# Designing a minibinder against an ASCH domain protein

The target is an ASCH domain-containing protein from unclassified Caudoviricetes.

Target sequence: MSKYRTVHTLKTLAPFYYAVMGGEKTFEIRKNDRQFQKGDLLVLDLYEPDAQTKNSVIRPVSIYCEVTWVLAGGQFGIEPGYAGLAIRNLVLQEFNELRGPF

Starting binder: SEEDEKLEKALMKAIRKFLKKHFPEQPKRNEEILEYAAEEFRRFLKASGKPPSNEQIVNFLVQLFAQLAELTLEQVEELRKVIRKVVKKVR

Predicted structure:
Amino acid sequence: MSKYRTVHTLKTLAPFYYAVMGGEKTFEIRKNDRQFQKGDLLVLDLYEPDAQTKNSVIRPVSIYCEVTWVLAGGQFGIEPGYAGLAIRNLVLQEFNELRGPF
Amino acid sequence: SEEDEKLEKALMKAIRKFLKKHFPEQPKRNEEILEYAAEEFRRFLKASGKPPSNEQIVNFLVQLFAQLAELTLEQVEELRKVIRKVVKKVR
């Protein structure tokens, strides 16, 4: 049985992708057409529609995040039908829990 | 920038040594990982707009290499120290 209720693969623009991967960004705002819930897994894939793509034998790295809290849209300037998602970067969090915050 | 190129070169040199130490049996794969990571590091720096902090650089590279080279937790902590030392020295 999967630890996560549902897995969502999301195209993530470069500024947001790198901010999440570096640990600065801990949230996402997404159209809630997938009914995001606490405990879902997000797989964030780098999306660069206008960038020159290079072939590589190395597969692109995805960011794996757990949704830890959901803010329903229709409040605080967030449109109905969107959601604010608090996220925890699972790889970074796992390492920090084993070694402490530094 | 010239500072970014010096930092990248120093980081990849140190990480190449790390990969050779832990994965001496796959020199071609190690170089493929390094080439990919160098490009991703350049994209990370460009996308950040402002120079990222030392810890943001460490977090980015640790996560990248942990997944690409399938590092153990002990190897991740060793790599973290290697990257921190280089970033502190160069910046």

All structures and outcomes here are computed predictions, unverified by experiment.

## 1. Arg29Val

With Arg29Val, the modelled complex seems just as tightly bound as the start. In binder helix 2, arginine only grazes target Val57 and Ile58, and valine makes no steady contact. Binder Glu32 also leaves target Val57, apparently at little cost. The edit is not kept.

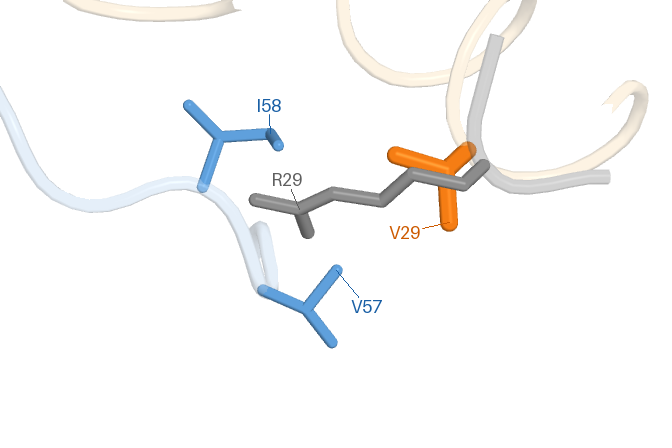
Arg29Val beside target Val57 and Ile58, with the old side chain gray, the new one orange and target residues blue. Here and below, any dashes link polar atoms that lie close in one sampled model; the text follows the consensus of the predictions, so the two can differ.

## 2. Arg43Gln

The Arg43Gln form is predicted to perform on a par with the starting design. Glutamine preserves this helix 2 contact with target Tyr18 but loses the salt bridge to target Glu48, which therefore looks dispensable. Arg43 stays.

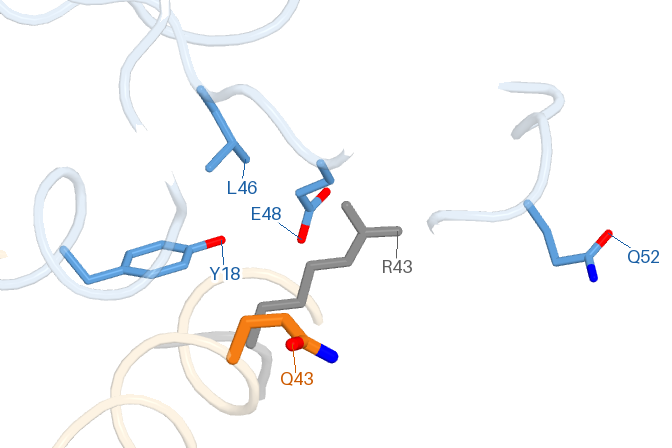
Arg43Gln with target Tyr18, Leu46, Glu48 and Gln52.

## 3. Leu64Glu/Arg84Gln

For Leu64Glu/Arg84Gln, the computed binding verdict is unfavorable. Position 84, in helix 4, has no steady target contact in either form. Glu64, in helix 3, still meets target Met21 and Val61, but places a charge against nonpolar side chains. That is the likelier cause, though the edits are not separated.

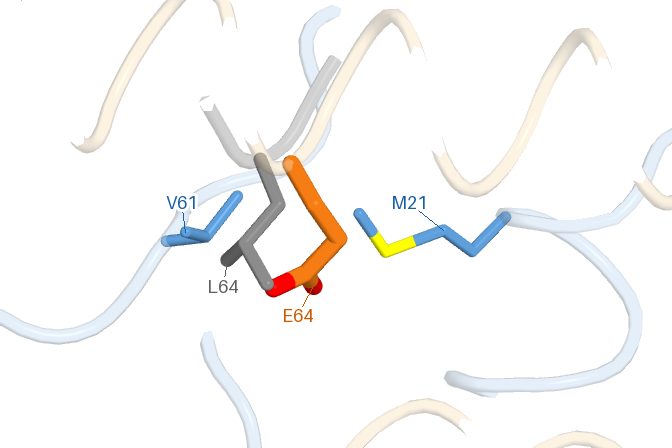
Leu64Glu with target Met21 and Val61.

## 4. Phe44Tyr/Leu64Ser

Predicted binding strength for Phe44Tyr/Leu64Ser is lower than for the start. In helix 2, Tyr44 retains target Tyr18 and adds Gly22, while the small Ser64 scarcely reaches target Met21 and Val61. The binder shifts. Lost hydrophobic contact is a plausible explanation, but either edit could contribute.

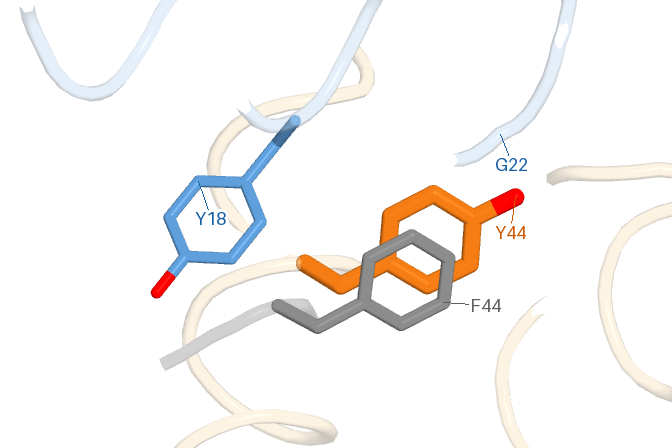
Phe44Tyr with target Tyr18 and Gly22.

## 5. Glu55Pro/Gln63Asn

With Glu55Pro/Gln63Asn, the modelled complex seems more tightly bound, and this mutant becomes the best design so far. Both edits lie in helix 3. Pro55 brushes target Gly22, where glutamate had no steady contact. The shorter Asn63 gives up hydrogen bonds to target Asn89 and the Met21 backbone.

Elsewhere, binder Arg43 gains a hydrogen bond to target Tyr18, and the binder's Leu73 backbone gains one to target Gln93. These may outweigh the losses, but neither edit can be credited alone.

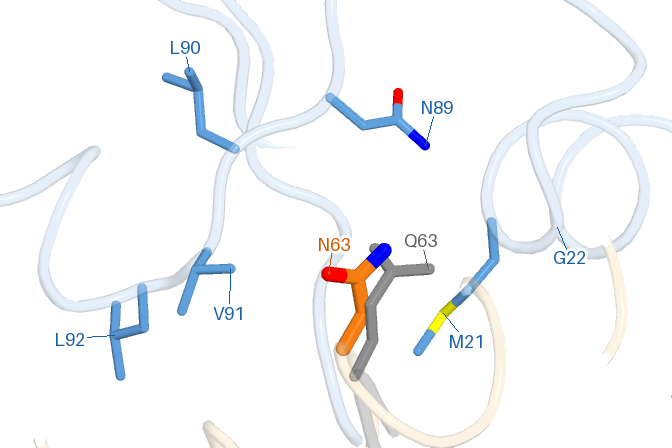
Gln63Asn among target residues including Met21, Asn89 and Val91.

## 6. Glu40Ser

The Glu40Ser form is predicted to perform far worse than the best design so far. Glutamate in helix 2 hydrogen-bonds to target Tyr18, which serine hardly reaches. The binder shifts, losing the bonds from its Arg43 to target Tyr18 and from its Gln67 to the target's Ser62 backbone. Glutamate's reach probably helps hold the whole arrangement.

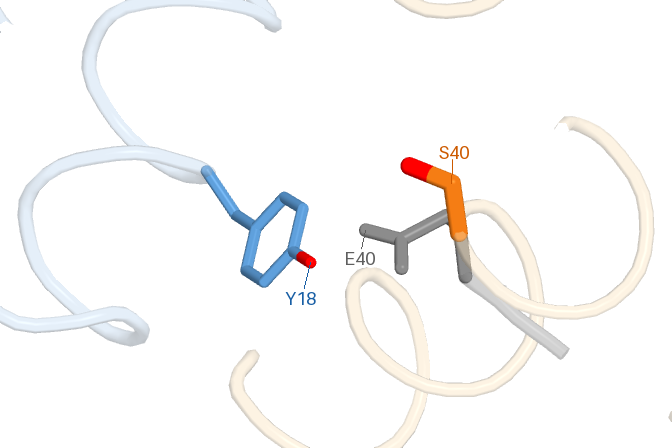
Glu40Ser with target Tyr18.

## 7. Tyr36Glu

For Tyr36Glu, the computed verdict is strongly unfavorable. Both side chains reach from helix 2 to target Ile58, but a carboxylate is presumably a poorer partner for isoleucine than an aromatic ring. Binder Leu73 and Val76 also lose target Val91.

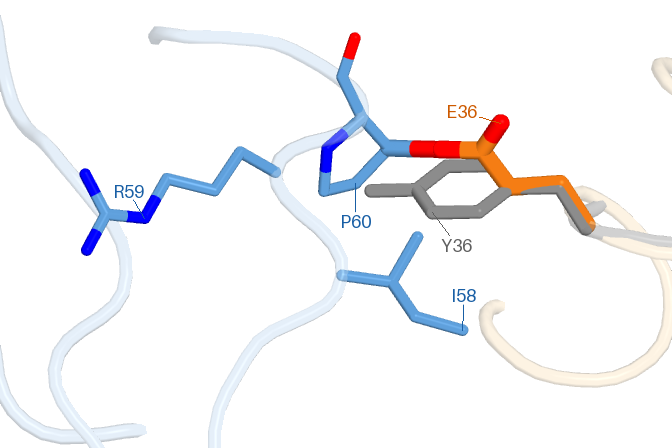
Tyr36Glu with target Ile58, Arg59 and Pro60, the old binder laid onto the new pose.

## 8. Gln56Pro/Gln67Arg

Binding for Gln56Pro/Gln67Arg is expected to be weaker than for the best design so far. In helix 3, position 56 trades target Gly22 for Glu24. Arg67 keeps target Val61 and Tyr64 but loses Leu92 and the hydrogen bond to the Ser62 backbone. A new salt bridge from binder Glu40 to target Lys54 apparently does not compensate. Either edit may be responsible.

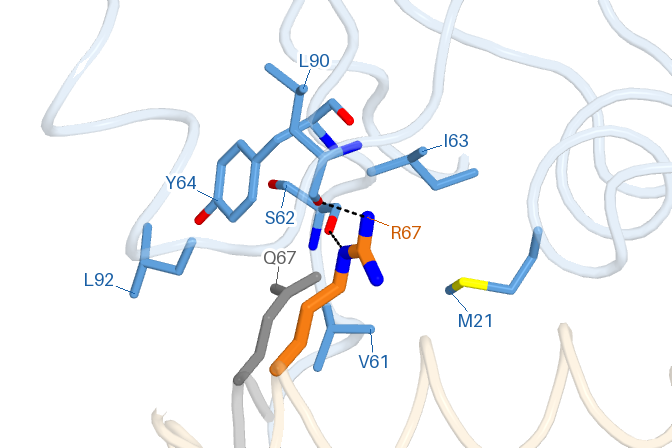
Gln67Arg among target residues including Val61, Ser62, Tyr64 and Leu92.

## 9. Gln67Trp

With Gln67Trp, the modelled complex seems more loosely bound. Tryptophan adds target Val91 and Phe95 to glutamine's contacts and hydrogen-bonds to the target's Leu90 backbone. Like arginine, however, it loses the bond to target Ser62, suggesting that this polar match matters more than extra surface.

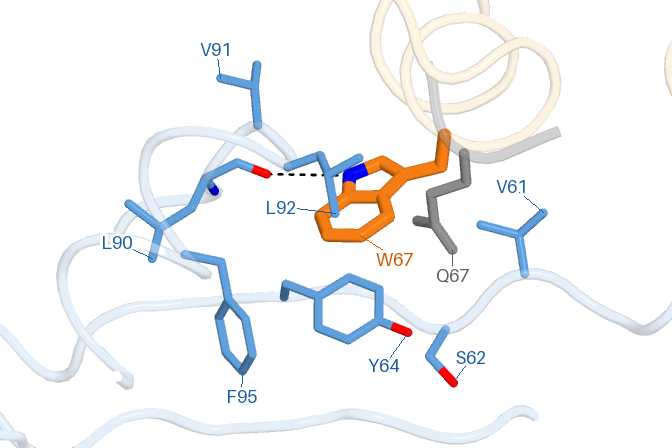
Gln67Trp among target residues including Ser62, Leu90, Val91 and Phe95.

## 10. Glu40Tyr/Leu73Tyr

The Glu40Tyr/Leu73Tyr form is predicted to perform far worse than the best design so far. Previously, Glu40 bonds to target Tyr18, and Leu73 in helix 4 rests against target Val91 and Gln93. The mutant cannot be placed reliably on the target, so its contacts offer no explanation. Replacing Glu40 is suspect, given the serine result.

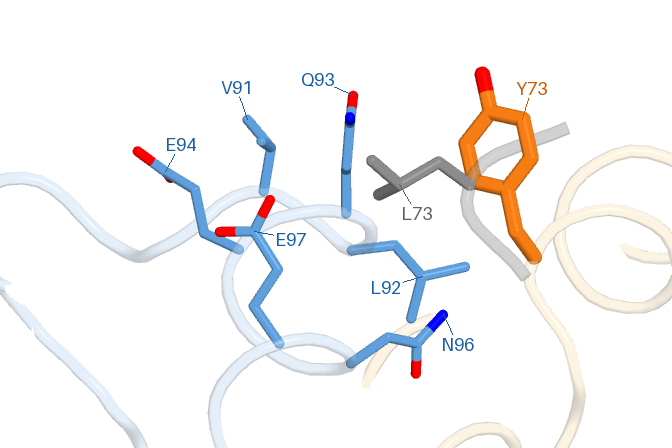
Leu73Tyr near target Val91 and Gln93.

## 11. Phe44Lys/Leu64Lys

For Phe44Lys/Leu64Lys, the computed verdict is strongly unfavorable, and the binding arrangement is again uncertain. Phe44 normally covers target Tyr18 and Gly22, and Leu64 covers target Met21 and Val61. Burying lysine charges on this largely nonpolar surface would probably be costly.

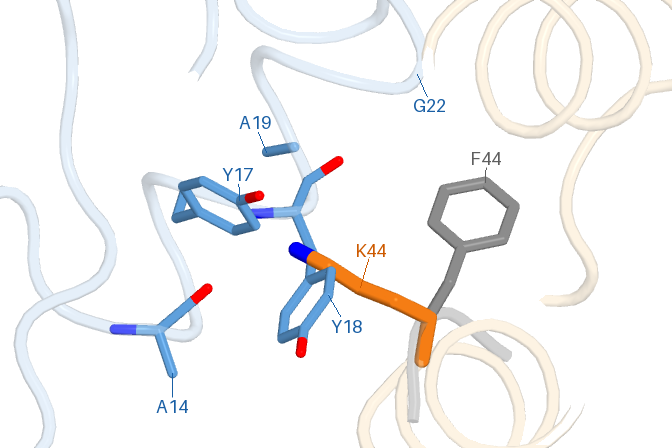
Phe44Lys near target Tyr18 and Gly22, the mutant laid onto the earlier design's pose.

## 12. Asn59Gln

Predicted binding strength for Asn59Gln is higher than for the best design so far, so the edit joins Pro55 and Asn63. Asparagine in helix 3 lies against target Gly22. Glutamine, one methylene longer, hydrogen-bonds to the target's Met21 backbone and touches Asn89, so reach probably helps. Binder Tyr36 also gains a bond to the target's Val61 backbone, and the binder's Ala66 backbone gains one to target Gln93 as Leu73 loses its own.

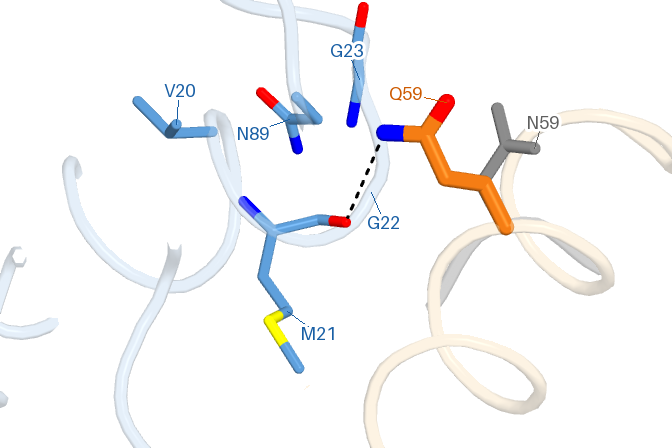
Asn59Gln among target residues including Met21, Gly22 and Asn89.

## 13. Asn63Gln

With Asn63Gln, the modelled complex seems just as tightly bound as the best design so far. The restored glutamine exchanges target Val91 for Met21 and a hydrogen bond to Asn89. Either amide thus seems acceptable here, hinting that Pro55 contributed to the earlier gain, although the background now differs. Asn63 stays.

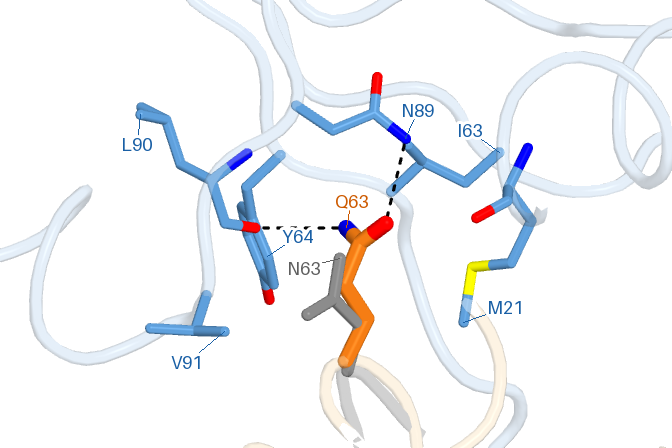
Asn63Gln among target residues including Met21, Asn89 and Val91.

## 14. Arg80Phe

The Arg80Phe form is predicted to perform far worse than the best design so far. Arginine in helix 4 only skims target Val91, whereas phenylalanine engages target Phe102. Meanwhile, binder Arg43 loses its hydrogen bond to target Tyr18, and the bond to the target's Met21 backbone passes from binder Gln59 to Asn63. The new aromatic contact may come at the expense of the wider fit.

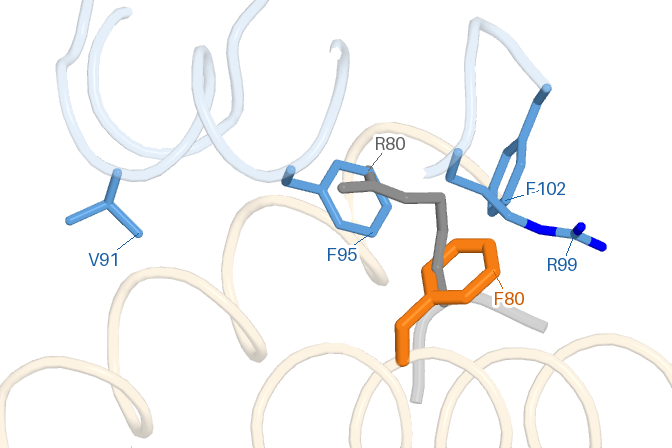
Arg80Phe with target Val91, Phe95, Arg99 and Phe102.

## 15. Leu64Glu/Leu73Asn

For Leu64Glu/Leu73Asn, the computed verdict is strongly unfavorable. Glu64 again faces target Met21 and Val61. Asn73 stays against target Gln93 and bonds to it through its own backbone, but binder Gln59 and Ala66 lose their hydrogen bonds to the target. Every polar replacement of Leu64 accompanies a predicted decline, although none is tested alone.

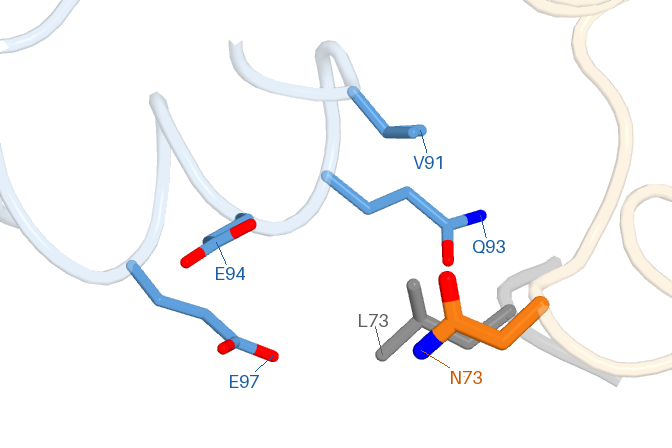
Leu73Asn with target Val91, Gln93, Glu94 and Glu97.

## 16. Arg29Trp/Phe60Trp

Binding for Arg29Trp/Phe60Trp is expected to be much weaker than for the best design so far. Trp29 makes fuller contact with target Ile58 than arginine does. In helix 3, Trp60 keeps target Met21 but swaps Tyr18 for Gly22. Binder Phe44 also loses target Tyr18, and binder Tyr36 loses its bond to target Val61. Crowding at position 60 is plausible, though Trp29 may contribute.

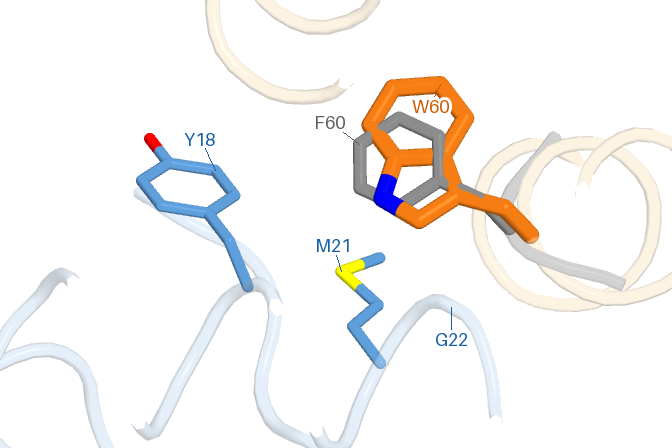
Phe60Trp with target Tyr18, Met21 and Gly22.

## What the predictions favor

The best design overall carries Glu55Pro/Asn59Gln/Gln63Asn. It is predicted to bind far better than the start, with a confidently modelled interface.

Final binder: SEEDEKLEKALMKAIRKFLKKHFPEQPKRNEEILEYAAEEFRRFLKASGKPPSNPQIVQFLVNLFAQLAELTLEQVEELRKVIRKVVKKVR

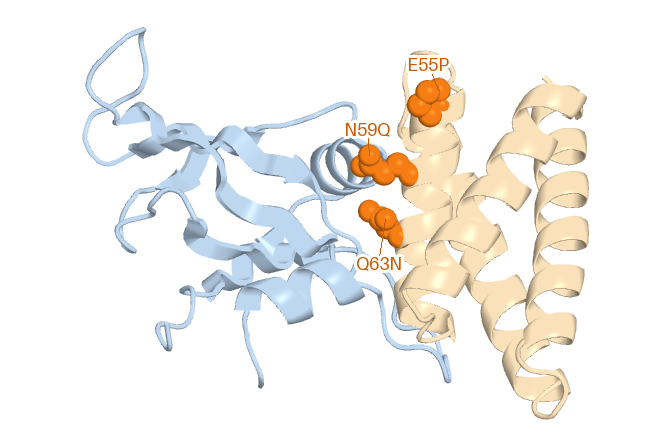
The final complex, with the target pale blue, the binder pale orange and side chains that differ from the start as orange spheres.

The predictions favor nonpolar cover for target Tyr18, Met21 and Val61, supplied by binder Phe44, Phe60 and Leu64, though the evidence comes from paired edits. They also favor an aromatic ring at binder position 36, against target Ile58.

Around this core, polar side chains need the right reach: binder Glu40 to target Tyr18, Gln59 to the target's Met21 backbone and Gln67 to its Ser62 backbone. Binder Pro55 is worth retaining, while position 63 accepts either amide, 43 tolerates glutamine and 29 tolerates valine.

The models argue against placing charges on the nonpolar patch, shortening Glu40, or adding aromatic bulk at binder positions 67 and 80, and possibly 60, where new contacts come with the loss of existing hydrogen bonds.